Interviewer: What is the target?

Designer: An Ig-like domain-containing protein from Nostocales, possibly just one domain of it.

Interviewer: The target sequence is MYKKILLFFAITSMSAILTPTSSLAQTTGFQTPTGNIQCELVGEEQEKLRCEIGSSLRPRPPQPYRGFCEFDWGDGLLLSEFGKPNILCISDTIRDRNKYVLPYGSSWSNGGFTCVSRRTGLTCTNTTGNGFFLSREKWRVF

The starting nanobody, numbered sequentially rather than by an antibody scheme, is DVQLQESGGGLVQAGGSLRLSCAASGSISSFNVVGWWRQAPGKEREFVARINSRGKILLADSVKGRFTISIDSAENTLALQMNRLKPEDTAVYYCFAFGGQIYWGQGTQVTVSS

Where does it sit?

Designer: Across strands and loops, including the target's acidic Glu45, Glu47 and Glu81, aromatic Phe82, and the stretch from Ser109 to Thr114. All structures and binding changes here come from a computational model, not from measurement. Mutated residues are the binder's, and the partners they touch are the target's.

Interviewer: Asparagine 32 in CDR1 hydrogen-bonds to Ser109 and Gly111. In CDR3, phenylalanine 98 covers Gly111 to Phe113 and Thr127, and isoleucine 102 meets Thr127. What about asparagine 32 to glutamine, phenylalanine 98 to threonine and isoleucine 102 to leucine?

Designer: The variant underperforms badly in silico, with no reliable pose. Losing the ring may matter, but the three effects are inseparable.

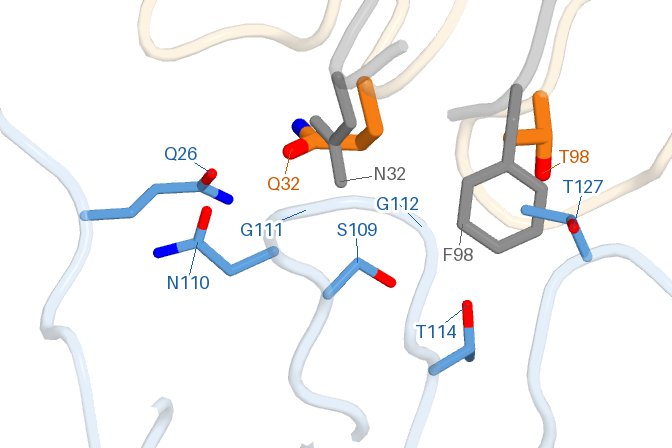
Asparagine 32 to glutamine and phenylalanine 98 to threonine near Ser109, Gly111 and Thr127, with old side chains gray, new ones orange and target residues blue. Each close-up shows one of several predicted models, with close polar atoms joined by dashes; the text counts only contacts that most of the models share.

Interviewer: And phenylalanine 98 to proline, with valine 33 to threonine, where the valine rests on Gly111?

Designer: That is expected to hurt greatly. Thr33 still meets Gly111, but Pro98 keeps only Thr127, and the binder's Asn32 loses its hydrogen bonds. Glycines leave a flat surface that a ring probably covers better.

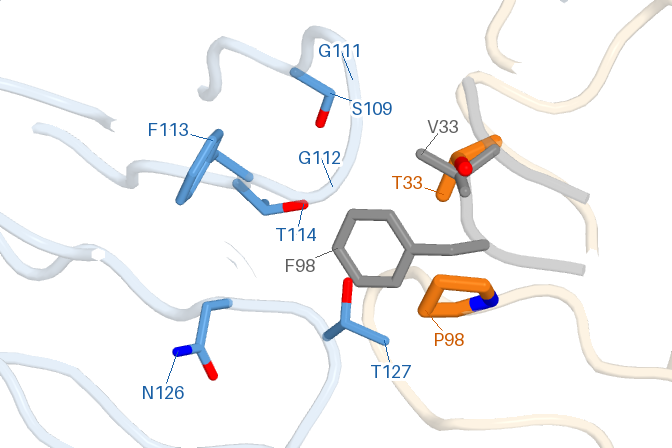
Valine 33 to threonine and phenylalanine 98 to proline near Gly111 and Thr127.

Interviewer: Leucine 58, in CDR2, lies against Glu45 and Gln46. What does leucine 58 to tyrosine do?

Designer: It is predicted to diminish binding sharply. No dependable pose emerges; perhaps the ring is too bulky.

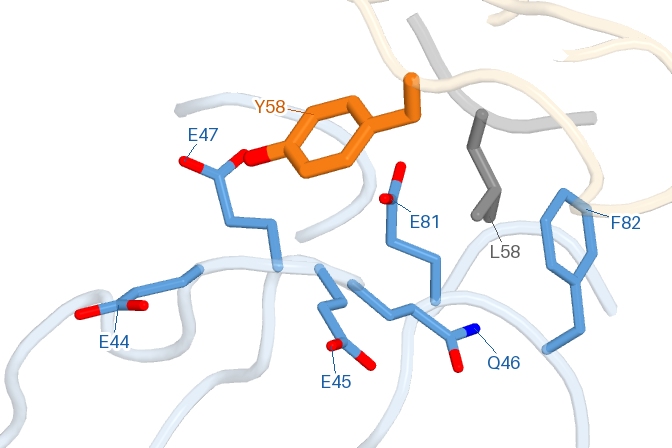
Leucine 58 to tyrosine near Glu45 and Gln46.

Interviewer: And leucine 58 to threonine, at that same contact?

Designer: It also underperforms heavily in silico, without a settled pose. Leucine's particular shape and greasiness may matter more than size alone.

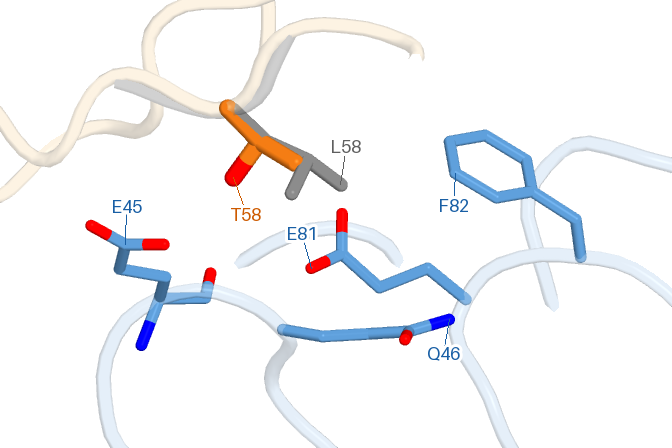
Leucine 58 to threonine, laid onto the earlier pose near Glu45 and Gln46.

Interviewer: Lysine 56 only grazes Gly43, Glu44 and Glu47. What about lysine 56 to serine?

Designer: This is expected to help, and becomes the running best. Serine merely brushes Glu44 and Glu45, so contacts don't explain the gain.

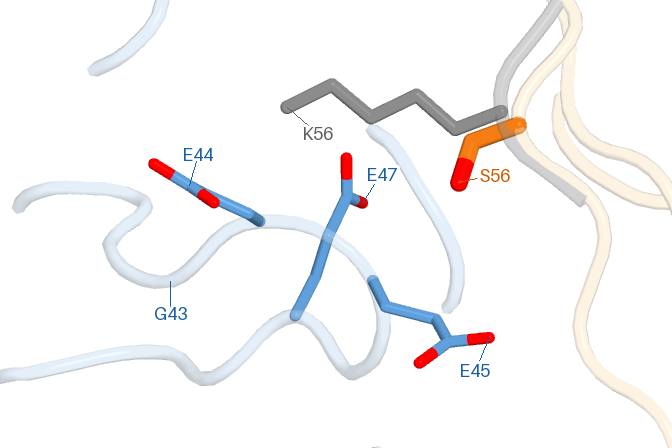
Lysine 56 to serine near Glu44, Glu45 and Glu47.

Interviewer: Serine 53 has no steady partner, while phenylalanine 98 covers the glycines. How about serine 53 to asparagine with phenylalanine 98 to tyrosine?

Designer: The pair outperforms the running best in silico and replaces it. Asn53 hydrogen-bonds to Asn110 and the Gly111 backbone. Tyr98 lies on Gly112, Asn126 and Thr127 and bonds to Thr114, which the binder's Gly100 releases. Either mutation could help by satisfying polar groups.

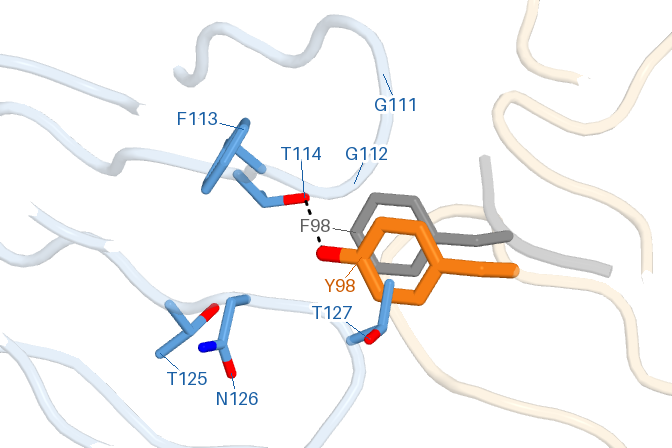
Phenylalanine 98 to tyrosine near Gly112, Thr114 and Thr127.

Interviewer: What of valine 33 to histidine, at Gly111, with leucine 58 to arginine, at Glu45 and Gln46?

Designer: They are expected to hurt severely, and the placement is uncertain. Nearby acids apparently don't guarantee that arginine fits, though histidine may share the blame.

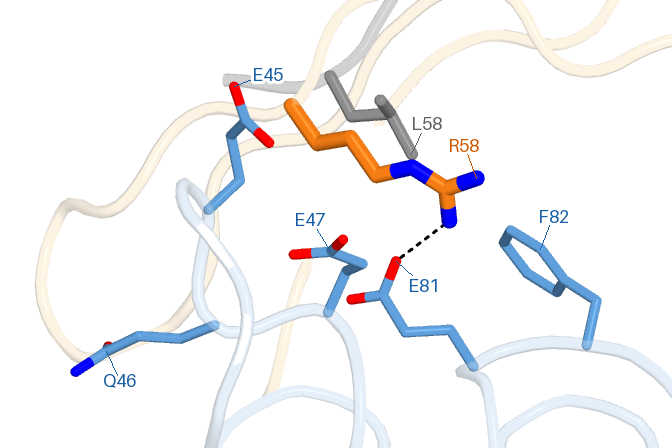
Leucine 58 to arginine near Glu45 and Gln46.

Interviewer: Arginine 54 forms a salt bridge with Glu47 and a hydrogen bond with Asn110. What about arginine 54 to phenylalanine?

Designer: Alone, it is predicted to diminish binding greatly. The ring meets Leu41 and Asn110, seemingly too little here to repay the lost polar bonds.

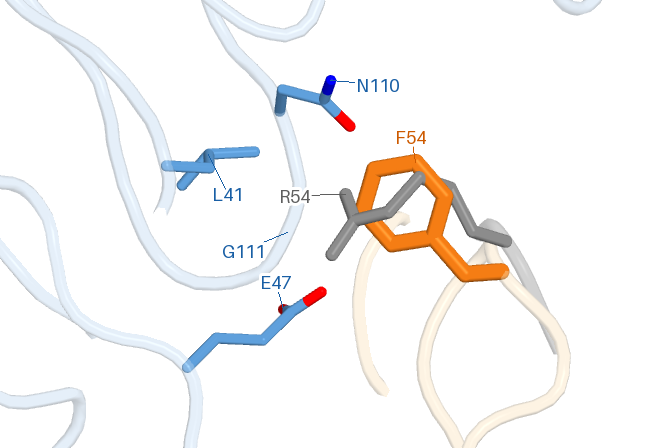
Arginine 54 to phenylalanine near Leu41, Glu47 and Asn110.

Interviewer: Suppose arginine 54 to phenylalanine comes with isoleucine 102 to proline, where the isoleucine now just skims Thr127?

Designer: That underperforms in silico, though less drastically. Pro102 also skims Thr127, while Phe54 additionally reaches Thr28 and Gln46. This wider seat may soften the loss, although the binder's Leu58 loses its contacts.

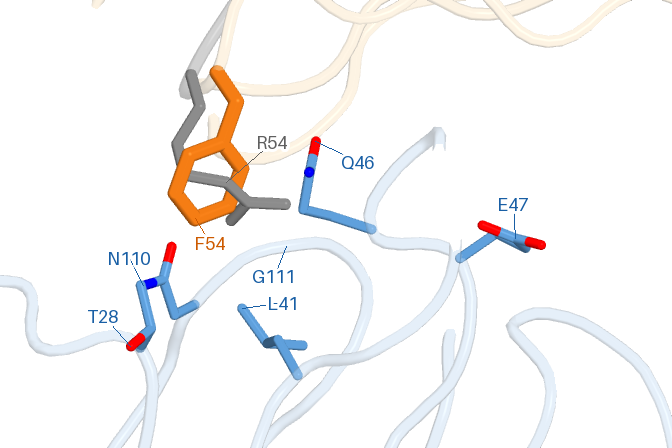
Arginine 54 to phenylalanine near Thr28, Leu41 and Gln46.

Interviewer: Arginine 50 bonds to the Glu45 backbone and pairs with Glu81. What about arginine 50 to proline, plus asparagine 32 to valine and tyrosine 98 to serine, both beside the glycines?

Designer: The set is expected to hurt badly and yields no trustworthy pose. It plausibly removes several anchors at once.

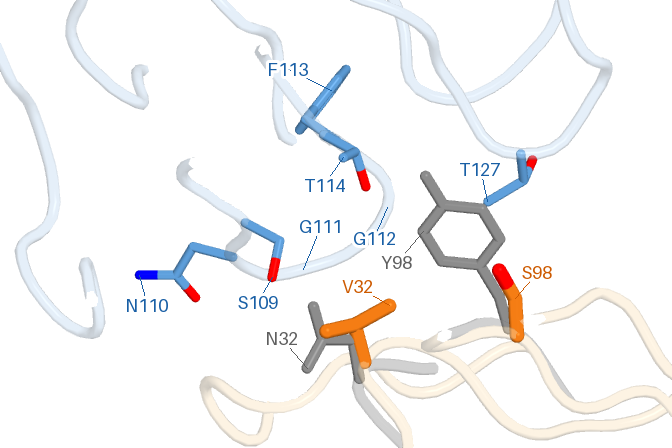
Asparagine 32 to valine and tyrosine 98 to serine, laid onto the earlier pose near Gly111 and Thr114.

Interviewer: And asparagine 32 to tyrosine, arginine 50 to lysine and arginine 54 to tyrosine, changing partners of Ser109, Glu81 and Glu47 respectively?

Designer: This variant underperforms by far in silico, with no clear pose. Crowding or lost polar bonds could be responsible.

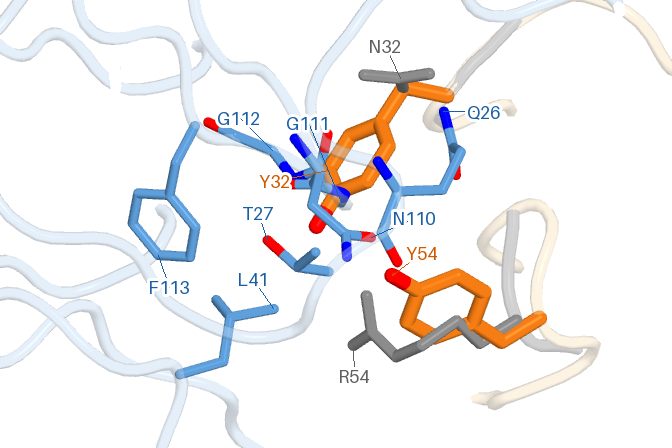
Asparagine 32 to tyrosine and arginine 54 to tyrosine, laid onto the earlier pose near Leu41 and Asn110.

Interviewer: Asparagine 52 hydrogen-bonds to Glu47, and glycine 100 hardly reaches Thr114. What about asparagine 52 to arginine with glycine 100 to leucine?

Designer: Together they are predicted to diminish binding steeply. The pose is unresolved; both add bulk, which may not fit.

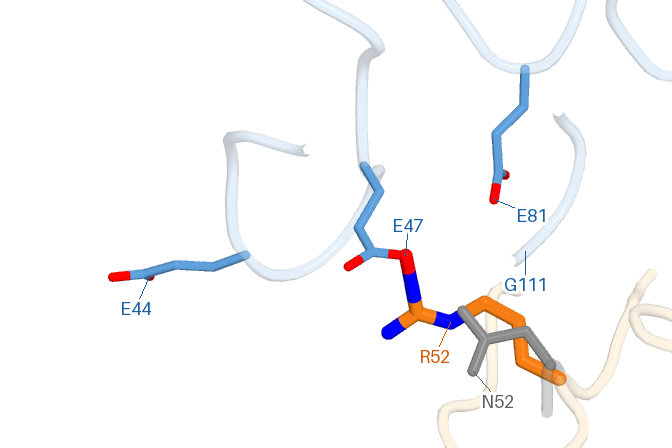
Asparagine 52 to arginine near Glu47 and Glu81.

Interviewer: Isoleucine 57 grazes Glu45, which leucine 58 leans on. How do isoleucine 57 to tryptophan and leucine 58 to aspartate fare?

Designer: They are expected to hurt greatly, leaving no convincing pose. Aspartate might repel the target's glutamates, but tryptophan's role is unknown.

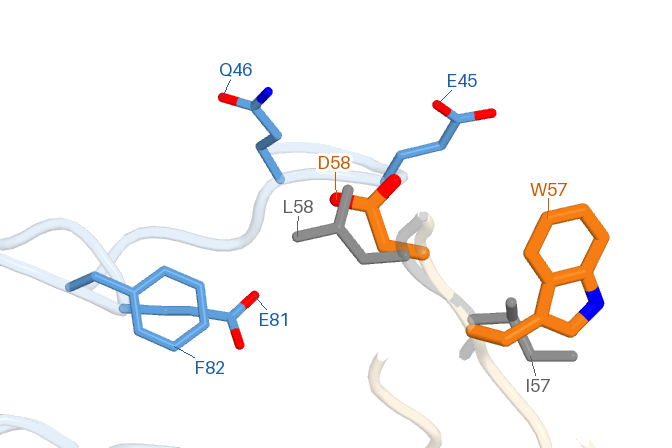
Isoleucine 57 to tryptophan and leucine 58 to aspartate, laid onto the earlier pose near Glu45 and Glu81.

Interviewer: What about arginine 50 to lysine alone, between Glu45 and Glu81?

Designer: It underperforms markedly in silico. Lysine keeps the Glu81 salt bridge but drops the Glu45 backbone bond, and the binder's Lys64 loses its salt bridge to Glu45. Arginine's forked tip probably serves two partners where charge alone cannot.

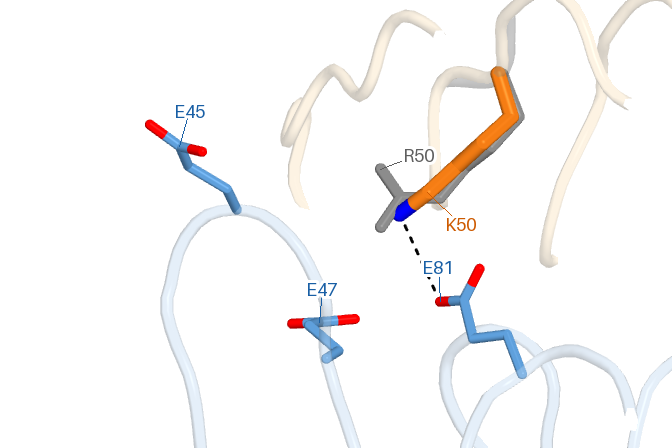
Arginine 50 to lysine near Glu45 and Glu81.

Interviewer: And tyrosine 98 to proline, where the tyrosine spans Gly112 to Thr127 and bonds to Thr114?

Designer: That is predicted to diminish binding sharply. Only the Thr127 contact remains, and the binder's Asn32 loses its Gly111 bond, suggesting the aromatic ring also steadies CDR1.

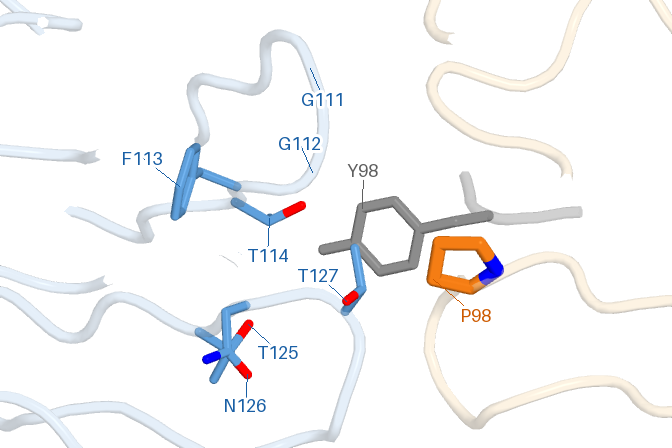
Tyrosine 98 to proline near Gly112, Thr114 and Thr127.

Interviewer: Around Gly111 and Thr114 again, what about asparagine 32 to serine, tyrosine 98 to arginine and glycine 100 to serine?

Designer: They are expected to hurt heavily. Ser32 keeps just the Gly111 bond, and Ser100 has no steady partner. Arg98 bonds to Thr114, Thr125 and Asn126, but hydrogen bonds seemingly cannot replace ring packing.

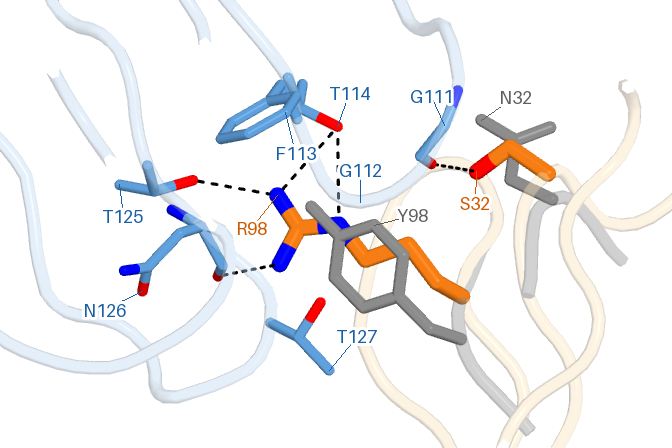
Asparagine 32 to serine and tyrosine 98 to arginine near Gly111, Thr114 and Thr125.

Interviewer: How about leucine 58 to proline, at Glu45 and Gln46, with isoleucine 102 to alanine, near Thr127?

Designer: The variant underperforms in silico. Ala102 still skims Thr127, while Pro58 scarcely reaches Glu45 and the binder's Arg54 loses Asn110. Reduced CDR2 contact may be the cost.

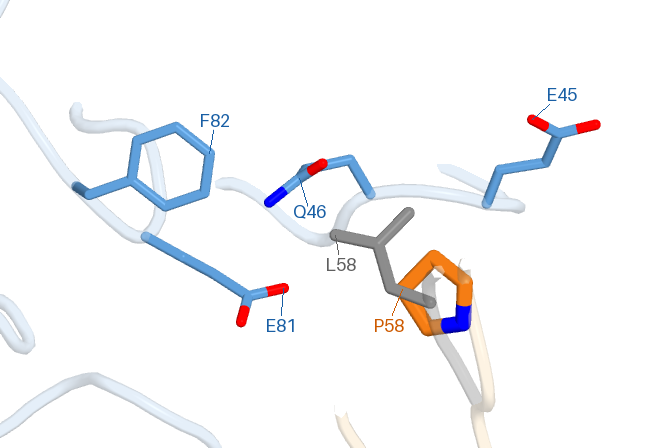
Leucine 58 to proline near Glu45 and Gln46.

Interviewer: What about asparagine 32 to threonine and valine 33 to leucine, both at Gly111, with arginine 54 to phenylalanine, at Glu47 and Asn110?

Designer: The combination is predicted to boost binding and becomes the running best. Thr32 keeps the Gly111 backbone bond and lies along Ser109 to Gly111. Leu33 extends to Glu81 and Gly112. Phe54 nestles among Gln26, Thr27, Thr28, Leu41, Gln46 and Asn110, and the binder's Ser56 gains bonds to Glu45. Since Phe54 alone underperforms, the CDR1 mutations may help seat it.

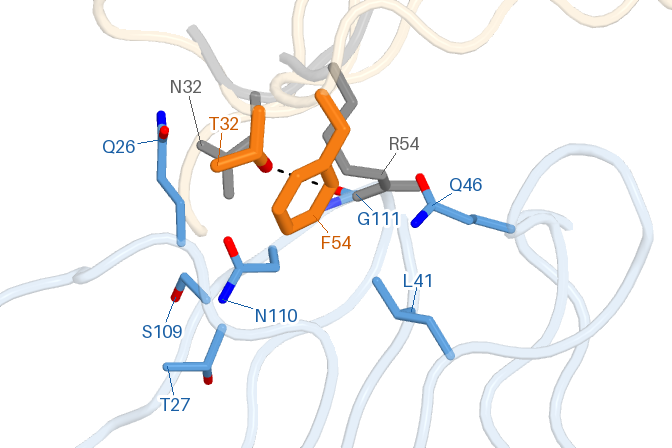
Asparagine 32 to threonine and arginine 54 to phenylalanine near Gln26, Leu41 and Asn110.

Interviewer: Which design is best overall?

Designer: That one, which far outperforms the start in silico and has a confidently predicted interface. It carries Thr32, Leu33, Asn53, Phe54, Ser56 and Tyr98.

Its sequence is DVQLQESGGGLVQAGGSLRLSCAASGSISSFTLVGWWRQAPGKEREFVARINNFGSILLADSVKGRFTISIDSAENTLALQMNRLKPEDTAVYYCFAYGGQIYWGQGTQVTVSS

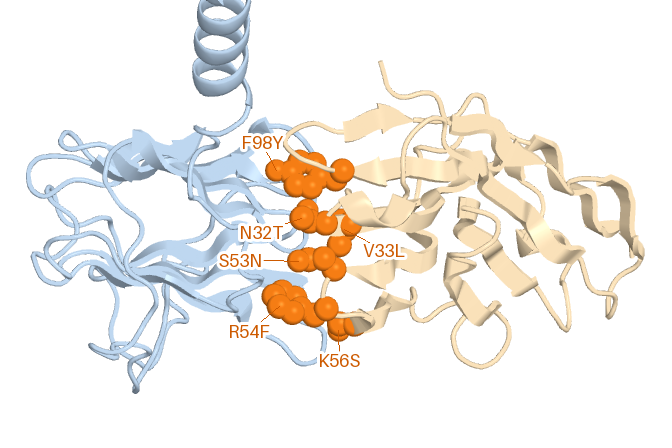
The final complex, with the target pale blue, the binder pale orange and changed side chains as orange spheres.

Interviewer: So what does this target want from a binder?

Designer: The predictions favor an aromatic ring at 98 beside Gly112, arginine at 50 linking Glu45 and Glu81, and leucine at 58 against Glu45. They favor compact hydrogen-bonding residues at 32, 52, 53 and 56, with the binder's Trp37, Phe47 and Phe96 against the target's Phe82. Phenylalanine at 54 pays off only alongside Thr32 and Leu33. They argue against removing the ring at 98, replacing Leu58, or assuming that any positive charge will suit the acidic patch.